A lone tryptophan sits on a strand at the heart of this site, with acidic residues close by on either side. It belongs to a bacterial type II toxin-antitoxin system MqsA family antitoxin, the target of a 69-residue minibinder.

Target: MSDTSQICPICGGKKTKGKTTLSADLGSGVVVVREVEATICSQCGEEWIDDATARKLEDIVNDARVRQLQVEVAAMK

Starting binder: SRELLEFTKESYARFLKLPESERFAAGREFIRELNRRQGLNPEFIQIPFFGNVEDVDRIFEKTIRAFEN

Computed backbone of the complex, before any changes:
Amino acid sequence: MSDTSQICPICGGKKTKGKTTLSADLGSGVVVVREVEATICSQCGEEWIDDATARKLEDIVNDARVRQLQVEVAAMK
Amino acid sequence: SRELLEFTKESYARFLKLPESERFAAGREFIRELNRRQGLNPEFIQIPFFGNVEDVDRIFEKTIRAFEN
Repeated sequence: MSDTSQICPICGGKKTKGKTTLSADLGSGVVVVREVEATICSQCGEEWIDDATARKLEDIVNDARVRQLQVEVAAMK
Repeated sequence: SRELLEFTKESYARFLKLPESERFAAGREFIRELNRRQGLNPEFIQIPFFGNVEDVDRIFEKTIRAFEN
């Protein structure tokens, strides 16, 4: 059956696999994570991630918050 | 669709009344329900990364704009 993960749920456009850079605002700092696997909607530009990727990103952000980092640049592996 | 537009507007109204600690979870739940209402497979739902609260506002606003057109 067709892979519905290729359809953007907010605009109906096509999502294609790629890598992107995502960031999170810590208030007193910022975390930037490069090389994140995502699907990117060609119509609205939103970037979509699966649950496993989201968990890894949350861990990175939470660790940076606990350590009170002002700027952290990491790469997803 | 008109049903999805109404759902989105109602969800955004509730979202704006939530304390900050509940807003990211509400945004994720909105996306999950939006997928379900469109018949997408719940086991493969993808969600945007919400790095700050404004990311959730952006998603609601884009969704309203898309369904109004």

Structures and binding changes alike come from computational prediction, not measurement.

The binder starts with helix 2 against target Pro9 and Trp48, helix 3 against target Ile10 and Glu46, and the connecting loop running along the tryptophan's strand. Residues are the binder's unless marked as the target's. Each mutant is built from and compared with the incumbent, the best design so far.

## Leu40Met/Phe44Tyr/Lys62Tyr

According to the prediction, Leu40Met/Phe44Tyr/Lys62Tyr makes the binder much worse at holding the target. No reliable complex emerges. In the incumbent, loop residues Leu40 and Phe44 lie by the target's N-terminus, while Lys62 in helix 3 forms a salt bridge with target Glu46. Tyrosine cannot supply that charge, a plausible cost.

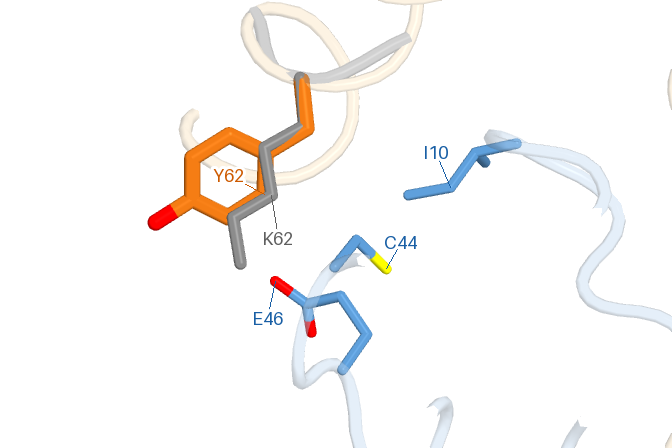
Lys62Tyr overlaid on the earlier pose, with the old side chain gray, the new one orange, and target Ile10, Cys44 and Glu46 blue. Each close-up shows one of several predicted models, with close polar atoms joined by dashes; the text goes by what most predictions agree on, which may be fewer bonds.

## Lys17Ala/Gly51Ala

Introducing Lys17Ala/Gly51Ala is predicted to raise binding greatly, and both changes carry forward. Position 17 in helix 1 has no lasting target contact either way. In the loop, position 51 trades a backbone hydrogen bond with target Asp25 for one with target Arg65, and Phe49 reaches target Val61. Alanine may steady the loop by restricting its backbone, though neither change is tested alone.

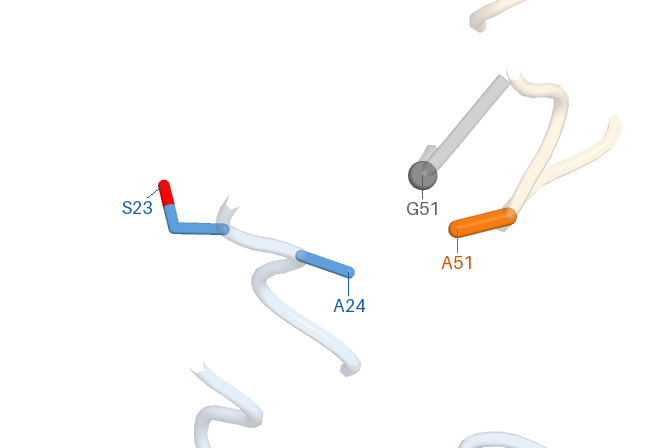
Gly51Ala beside target Ser23 and Ala24.

## Ile47Gly/Pro48Met/Phe67Leu

All told, Ile47Gly/Pro48Met/Phe67Leu is expected to bind far more weakly. Its placement is uncertain. Ile47 normally pairs backbones with target Ile49, and Pro48 rests on target Trp48, whereas Phe67 in helix 3 only grazes the surface. Adding glycine while removing proline probably slackens the loop.

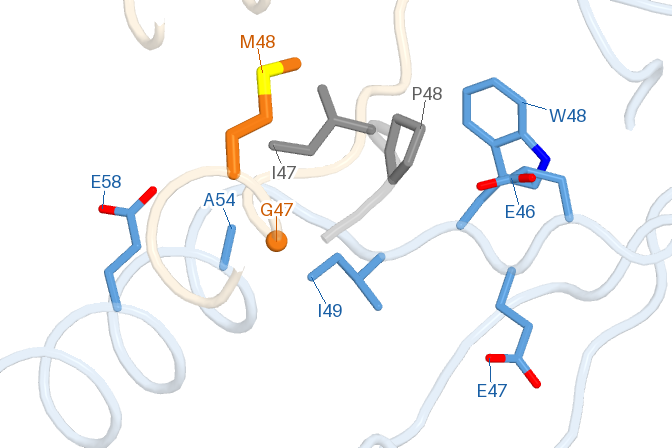
Ile47Gly/Pro48Met overlaid on the earlier pose, near target Trp48, Ile49 and Ala54.

## Phe44Gly/Ile47Val/Pro48Lys

For Phe44Gly/Ile47Val/Pro48Lys, we'd expect binding on par with the incumbent's, and the changes are not kept. Phe44 has no steady contact to lose, and valine preserves the backbone bond to target Ile49. Lys48 still lies against target Trp48 and adds a salt bridge to target Glu46, perhaps offset by hydrogen bonds lost at Ala51 and Asn52.

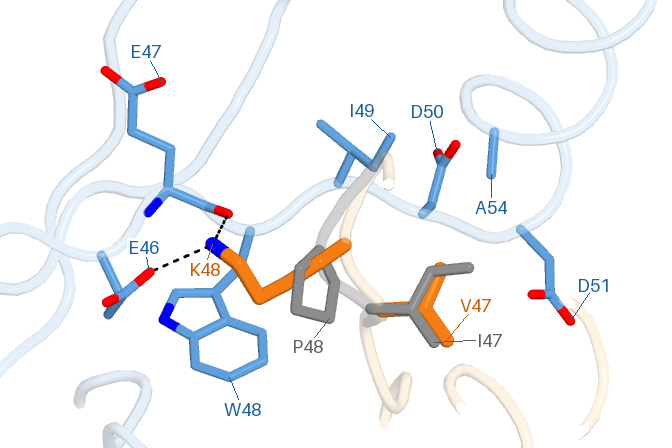
Ile47Val/Pro48Lys with target Glu46, Glu47, Trp48 and Ile49.

## Phe44Glu/Gln46Gly

The prediction has Phe44Glu/Gln46Gly holding the target much less well. Gln46 hydrogen-bonds to target Lys15 and Thr39 and nestles against target Trp48 and Ile49. Glycine leaves only glancing contact, and Glu44 merely brushes target Ser5. The missing glutamine side chain looks like the larger problem.

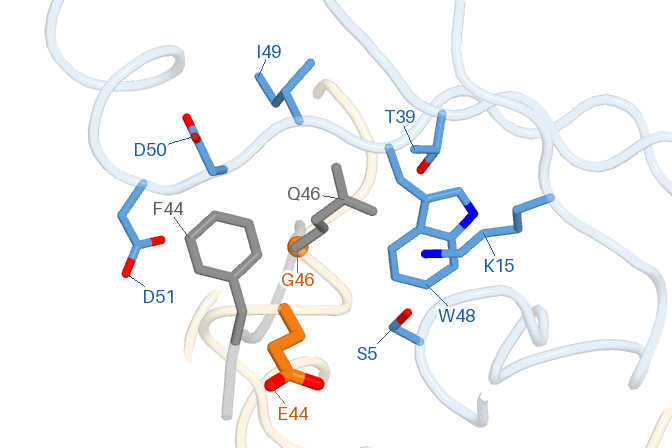
Phe44Glu/Gln46Gly with target Ser5, Lys15, Thr39 and Trp48.

## Ile47Thr/Ala51Lys

Introducing Ile47Thr/Ala51Lys sharply lowers predicted binding. The more polar threonine keeps the backbone bond to target Ile49 but gives up packing against target Ala54. Lys51 meets target Ala24, while the loop's hydrogen bonds to target Asp25 and Arg65 disappear. Either loss could matter.

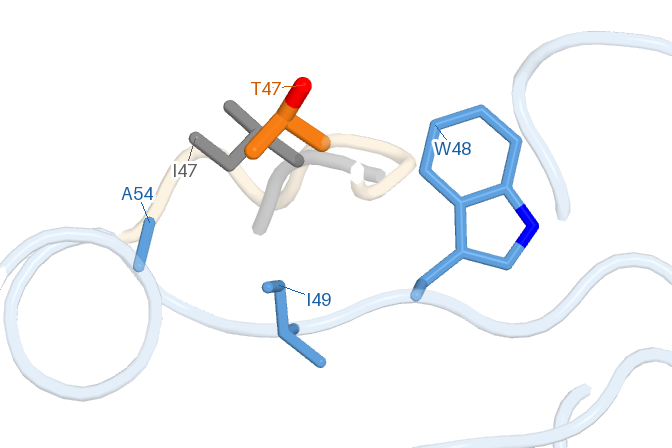
Ile47Thr with target Trp48, Ile49 and Ala54.

## Ile31Trp/Ala51Met/Thr63Leu

Overall, Ile31Trp/Ala51Met/Thr63Leu is modelled as binding far more weakly. Each larger residue finds a partner: Trp31 in helix 2 stays on target Trp48, Met51 reaches target Ala24 and Val61, and Leu63 in helix 3 meets target Ile10. But the binder shifts and helix 2 loses its hold on target Pro9, suggesting that the bulk fits only by displacing other contacts.

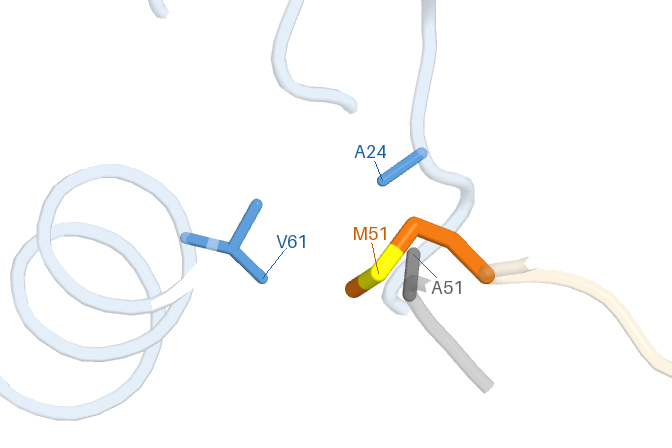
Ala51Met with target Ala24 and Val61.

## Ala51Trp/Arg58His/Phe67Val

For Ala51Trp/Arg58His/Phe67Val, we'd expect much weaker binding than the incumbent's. With no dependable bound arrangement, the old contacts are our only guide. Tryptophan may crowd the loop where it bonds to target Arg65, and histidine is unlikely to preserve Arg58's salt bridge from helix 3 to target Glu46. Phe67 has little contact to lose.

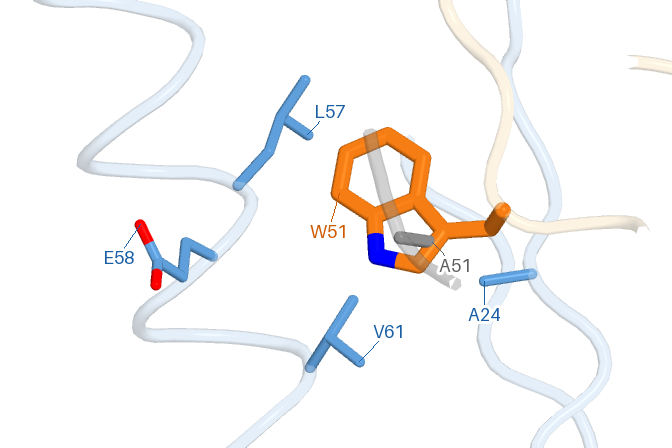
Ala51Trp with target Ala24, Leu57, Glu58 and Val61.

## Gln38Val/Gln46Tyr/Asn52Lys

By the prediction, Gln38Val/Gln46Tyr/Asn52Lys greatly weakens the binder's hold. No clear docking results. All the replaced amides make hydrogen bonds: Gln38 in helix 2 to the backbone of target Pro9, Gln46 to target Lys15 and Thr39, and Asn52 to target Asp25 and Arg65. Their replacements probably cannot reproduce that pattern.

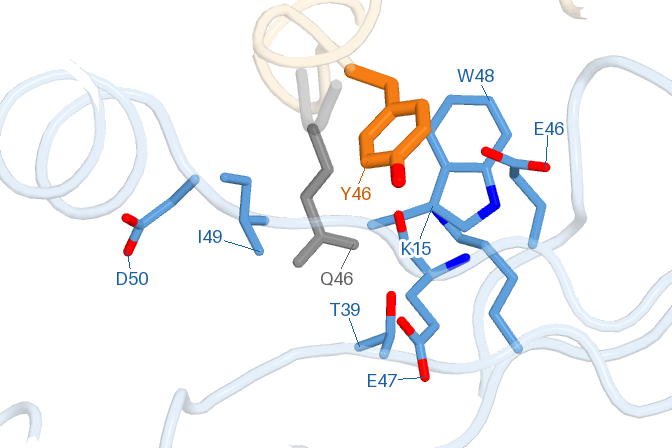
Gln46Tyr overlaid on the earlier pose, near target Lys15, Thr39 and Trp48.

## Arg28His/Leu34Ile/Ile47Tyr

Introducing Arg28His/Leu34Ile/Ile47Tyr is expected to lower binding steeply. The new contacts cannot be assigned reliably. In helix 2, Arg28 has no steady partner and Leu34 touches target Pro9. Tyrosine may be too large for the spot Ile47 fills beside target Ala54, though the helix changes could also contribute.

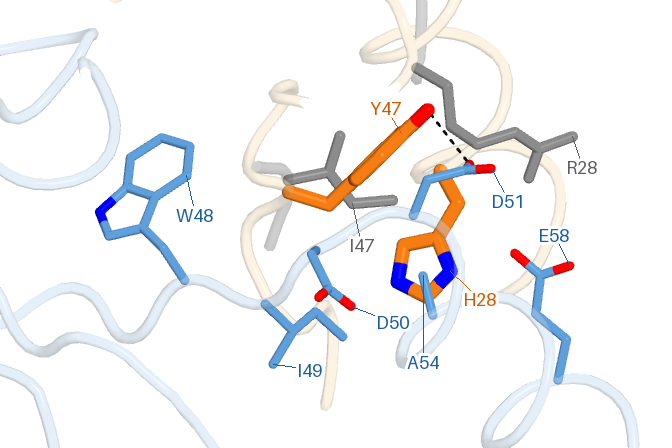
Arg28His/Ile47Tyr with target Ile49, Asp51, Ala54 and Glu58.

## Asn35Leu/Pro48Tyr/Arg58Thr

All told, Asn35Leu/Pro48Tyr/Arg58Thr is predicted to bind much more weakly. It finds no convincing position on the target. The original residues meet target Pro9, Trp48 and Glu46, so helix 2, the loop and helix 3 may all be disturbed at once.

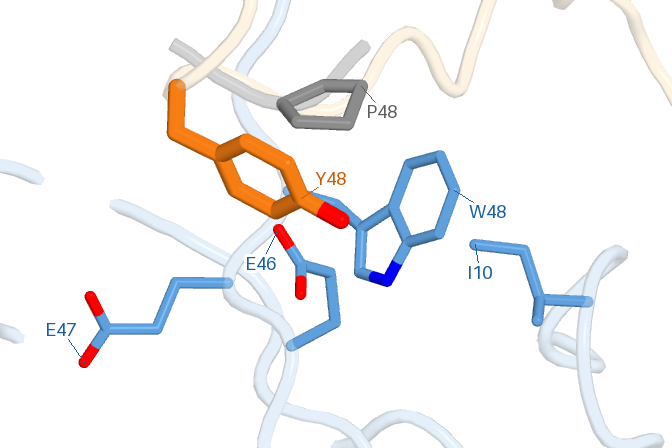
Pro48Tyr overlaid on the earlier pose, near target Ile10, Glu46 and Trp48.

## Leu40Ala/Phe49Leu/Ile59Leu

For Leu40Ala/Phe49Leu/Ile59Leu, we'd expect binding far below the incumbent's. The complex is poorly defined. Beforehand, Leu40 covers target Ile7 and Pro9, Phe49 spans target Ile49, Leu57, Glu58 and Val61, and Ile59 in helix 3 meets target Ile10. Shrinking or reshaping these side chains likely spoils their hydrophobic fit.

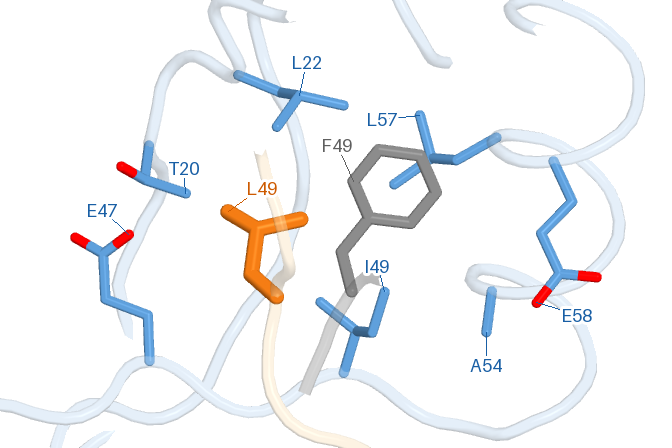
Phe49Leu with target Leu22, Ile49, Leu57 and Glu58.

## Lys9Arg/Arg32Lys/Phe44Asn

According to the prediction, Lys9Arg/Arg32Lys/Phe44Asn makes the binder better at holding the target, and this mutant becomes the incumbent. None of the old residues has a steady contact, nor does Arg9 in helix 1. Lys32 in helix 2, however, gains a salt bridge to target Asp51, and Asn44 hydrogen-bonds to target Asp50. Engaging this acidic pair plausibly explains the gain, although the credit cannot be divided.

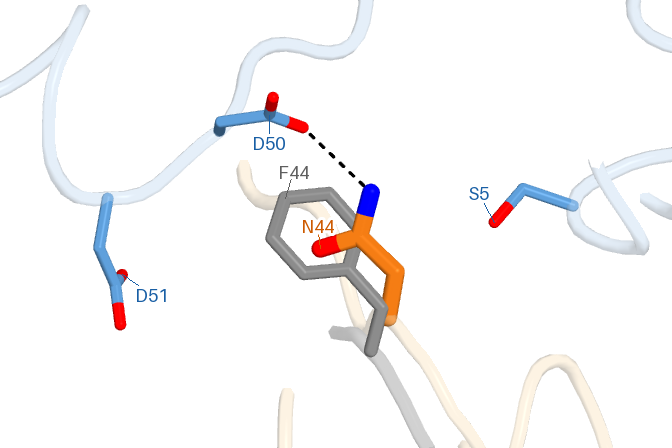
Phe44Asn with target Ser5, Asp50 and Asp51.

## Pro48Ile/Ile59Leu/Ala66Leu

Introducing Pro48Ile/Ile59Leu/Ala66Leu greatly lowers computed binding. Ile48 retains contact with target Trp48, and Leu66 in helix 3 extends from target Ile10 to Cys11. Meanwhile Leu59 loses target Glu46, Leu40 loses target Ile7, and Phe49 loses target Ile49. These mixed shifts don't readily explain so large a drop.

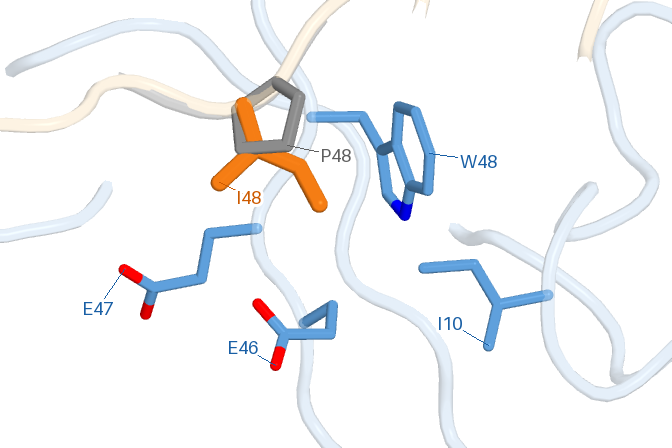
Pro48Ile with target Ile10, Glu46 and Trp48.

## Gln38Met/Asn41Leu

On balance, Gln38Met/Asn41Leu is predicted to bind far more weakly. No trustworthy pose appears. Gln38 and the loop's Asn41 hydrogen-bond to the target backbone at Pro9 and Ile7, respectively. Nonpolar side chains cannot do that, which may release this edge of the interface.

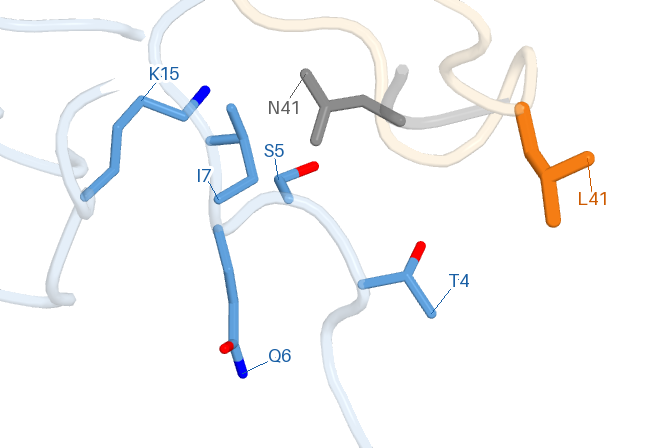
Asn41Leu overlaid on the earlier pose, near target Ser5, Gln6 and Ile7.

## Asn52Leu/Thr63Ser

For Asn52Leu/Thr63Ser, we'd expect a much weaker hold than the incumbent's. Where it would sit is unclear. Thr63 only skims target Ile10, so the likelier cause is losing Asn52's hydrogen bonds to target Arg65 and the backbone of target Asp25.

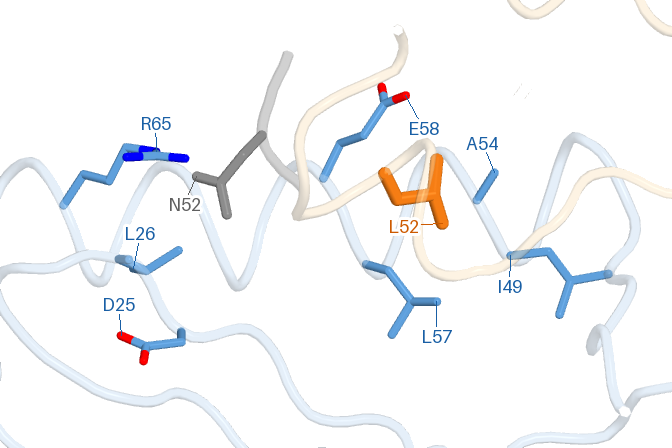
Asn52Leu overlaid on the earlier pose, with target Asp25, Leu26 and Arg65.

## Leu40Thr/Gln46Met

In the prediction, Leu40Thr/Gln46Met makes the binder far worse at holding the target. Thr40 keeps target Ile7 but loses target Pro9. Met46 lacks glutamine's hydrogen bonds and settles against target Ile10, Glu46 and Trp48. The binder slides, with Ile45 replacing Ile47 as the backbone partner of target Ile49, which suggests that Gln46 helps set the loop's register.

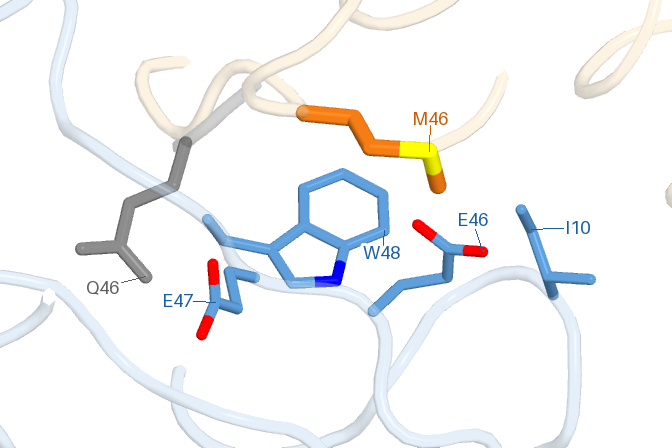
Gln46Met with the old binder overlaid on the new pose, near target Ile10, Glu46 and Trp48.

## What the predictions favor

The best design combines Lys17Ala/Gly51Ala with Lys9Arg/Arg32Lys/Phe44Asn. Its interface is confidently modelled, and its predicted binding is far better than the starting binder's.

Final binder: SRELLEFTRESYARFLALPESERFAAGREFIKELNRRQGLNPENIQIPFFANVEDVDRIFEKTIRAFEN

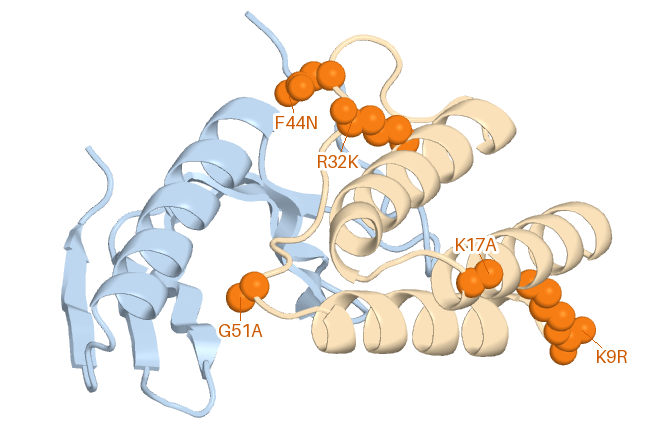
The final complex, with the target pale blue, the binder pale orange, and side chains that differ from the start as orange spheres.

Since every mutant bundles changes, preferences at single positions are inferences. The predictions favor a loop aligned with target Trp48 and Ile49, with glutamine at 46 for hydrogen bonds, isoleucine or valine at 47, proline or lysine at 48, and phenylalanine at 49 for the hydrophobic patch. A small alanine at 51 and asparagine at 52 then engage target Arg65.

Around that core, they favor amides at 38 and 41 for the target backbone, Leu40 and Ile59 for nonpolar packing, and positive charges at 58 and 62 for target Glu46. Lys32 and Asn44 suit target Asp51 and Asp50. They disfavor swapping the hydrogen-bonding amides for hydrophobic residues, trimming Leu40 or Phe49, and adding bulk at 47 or 51.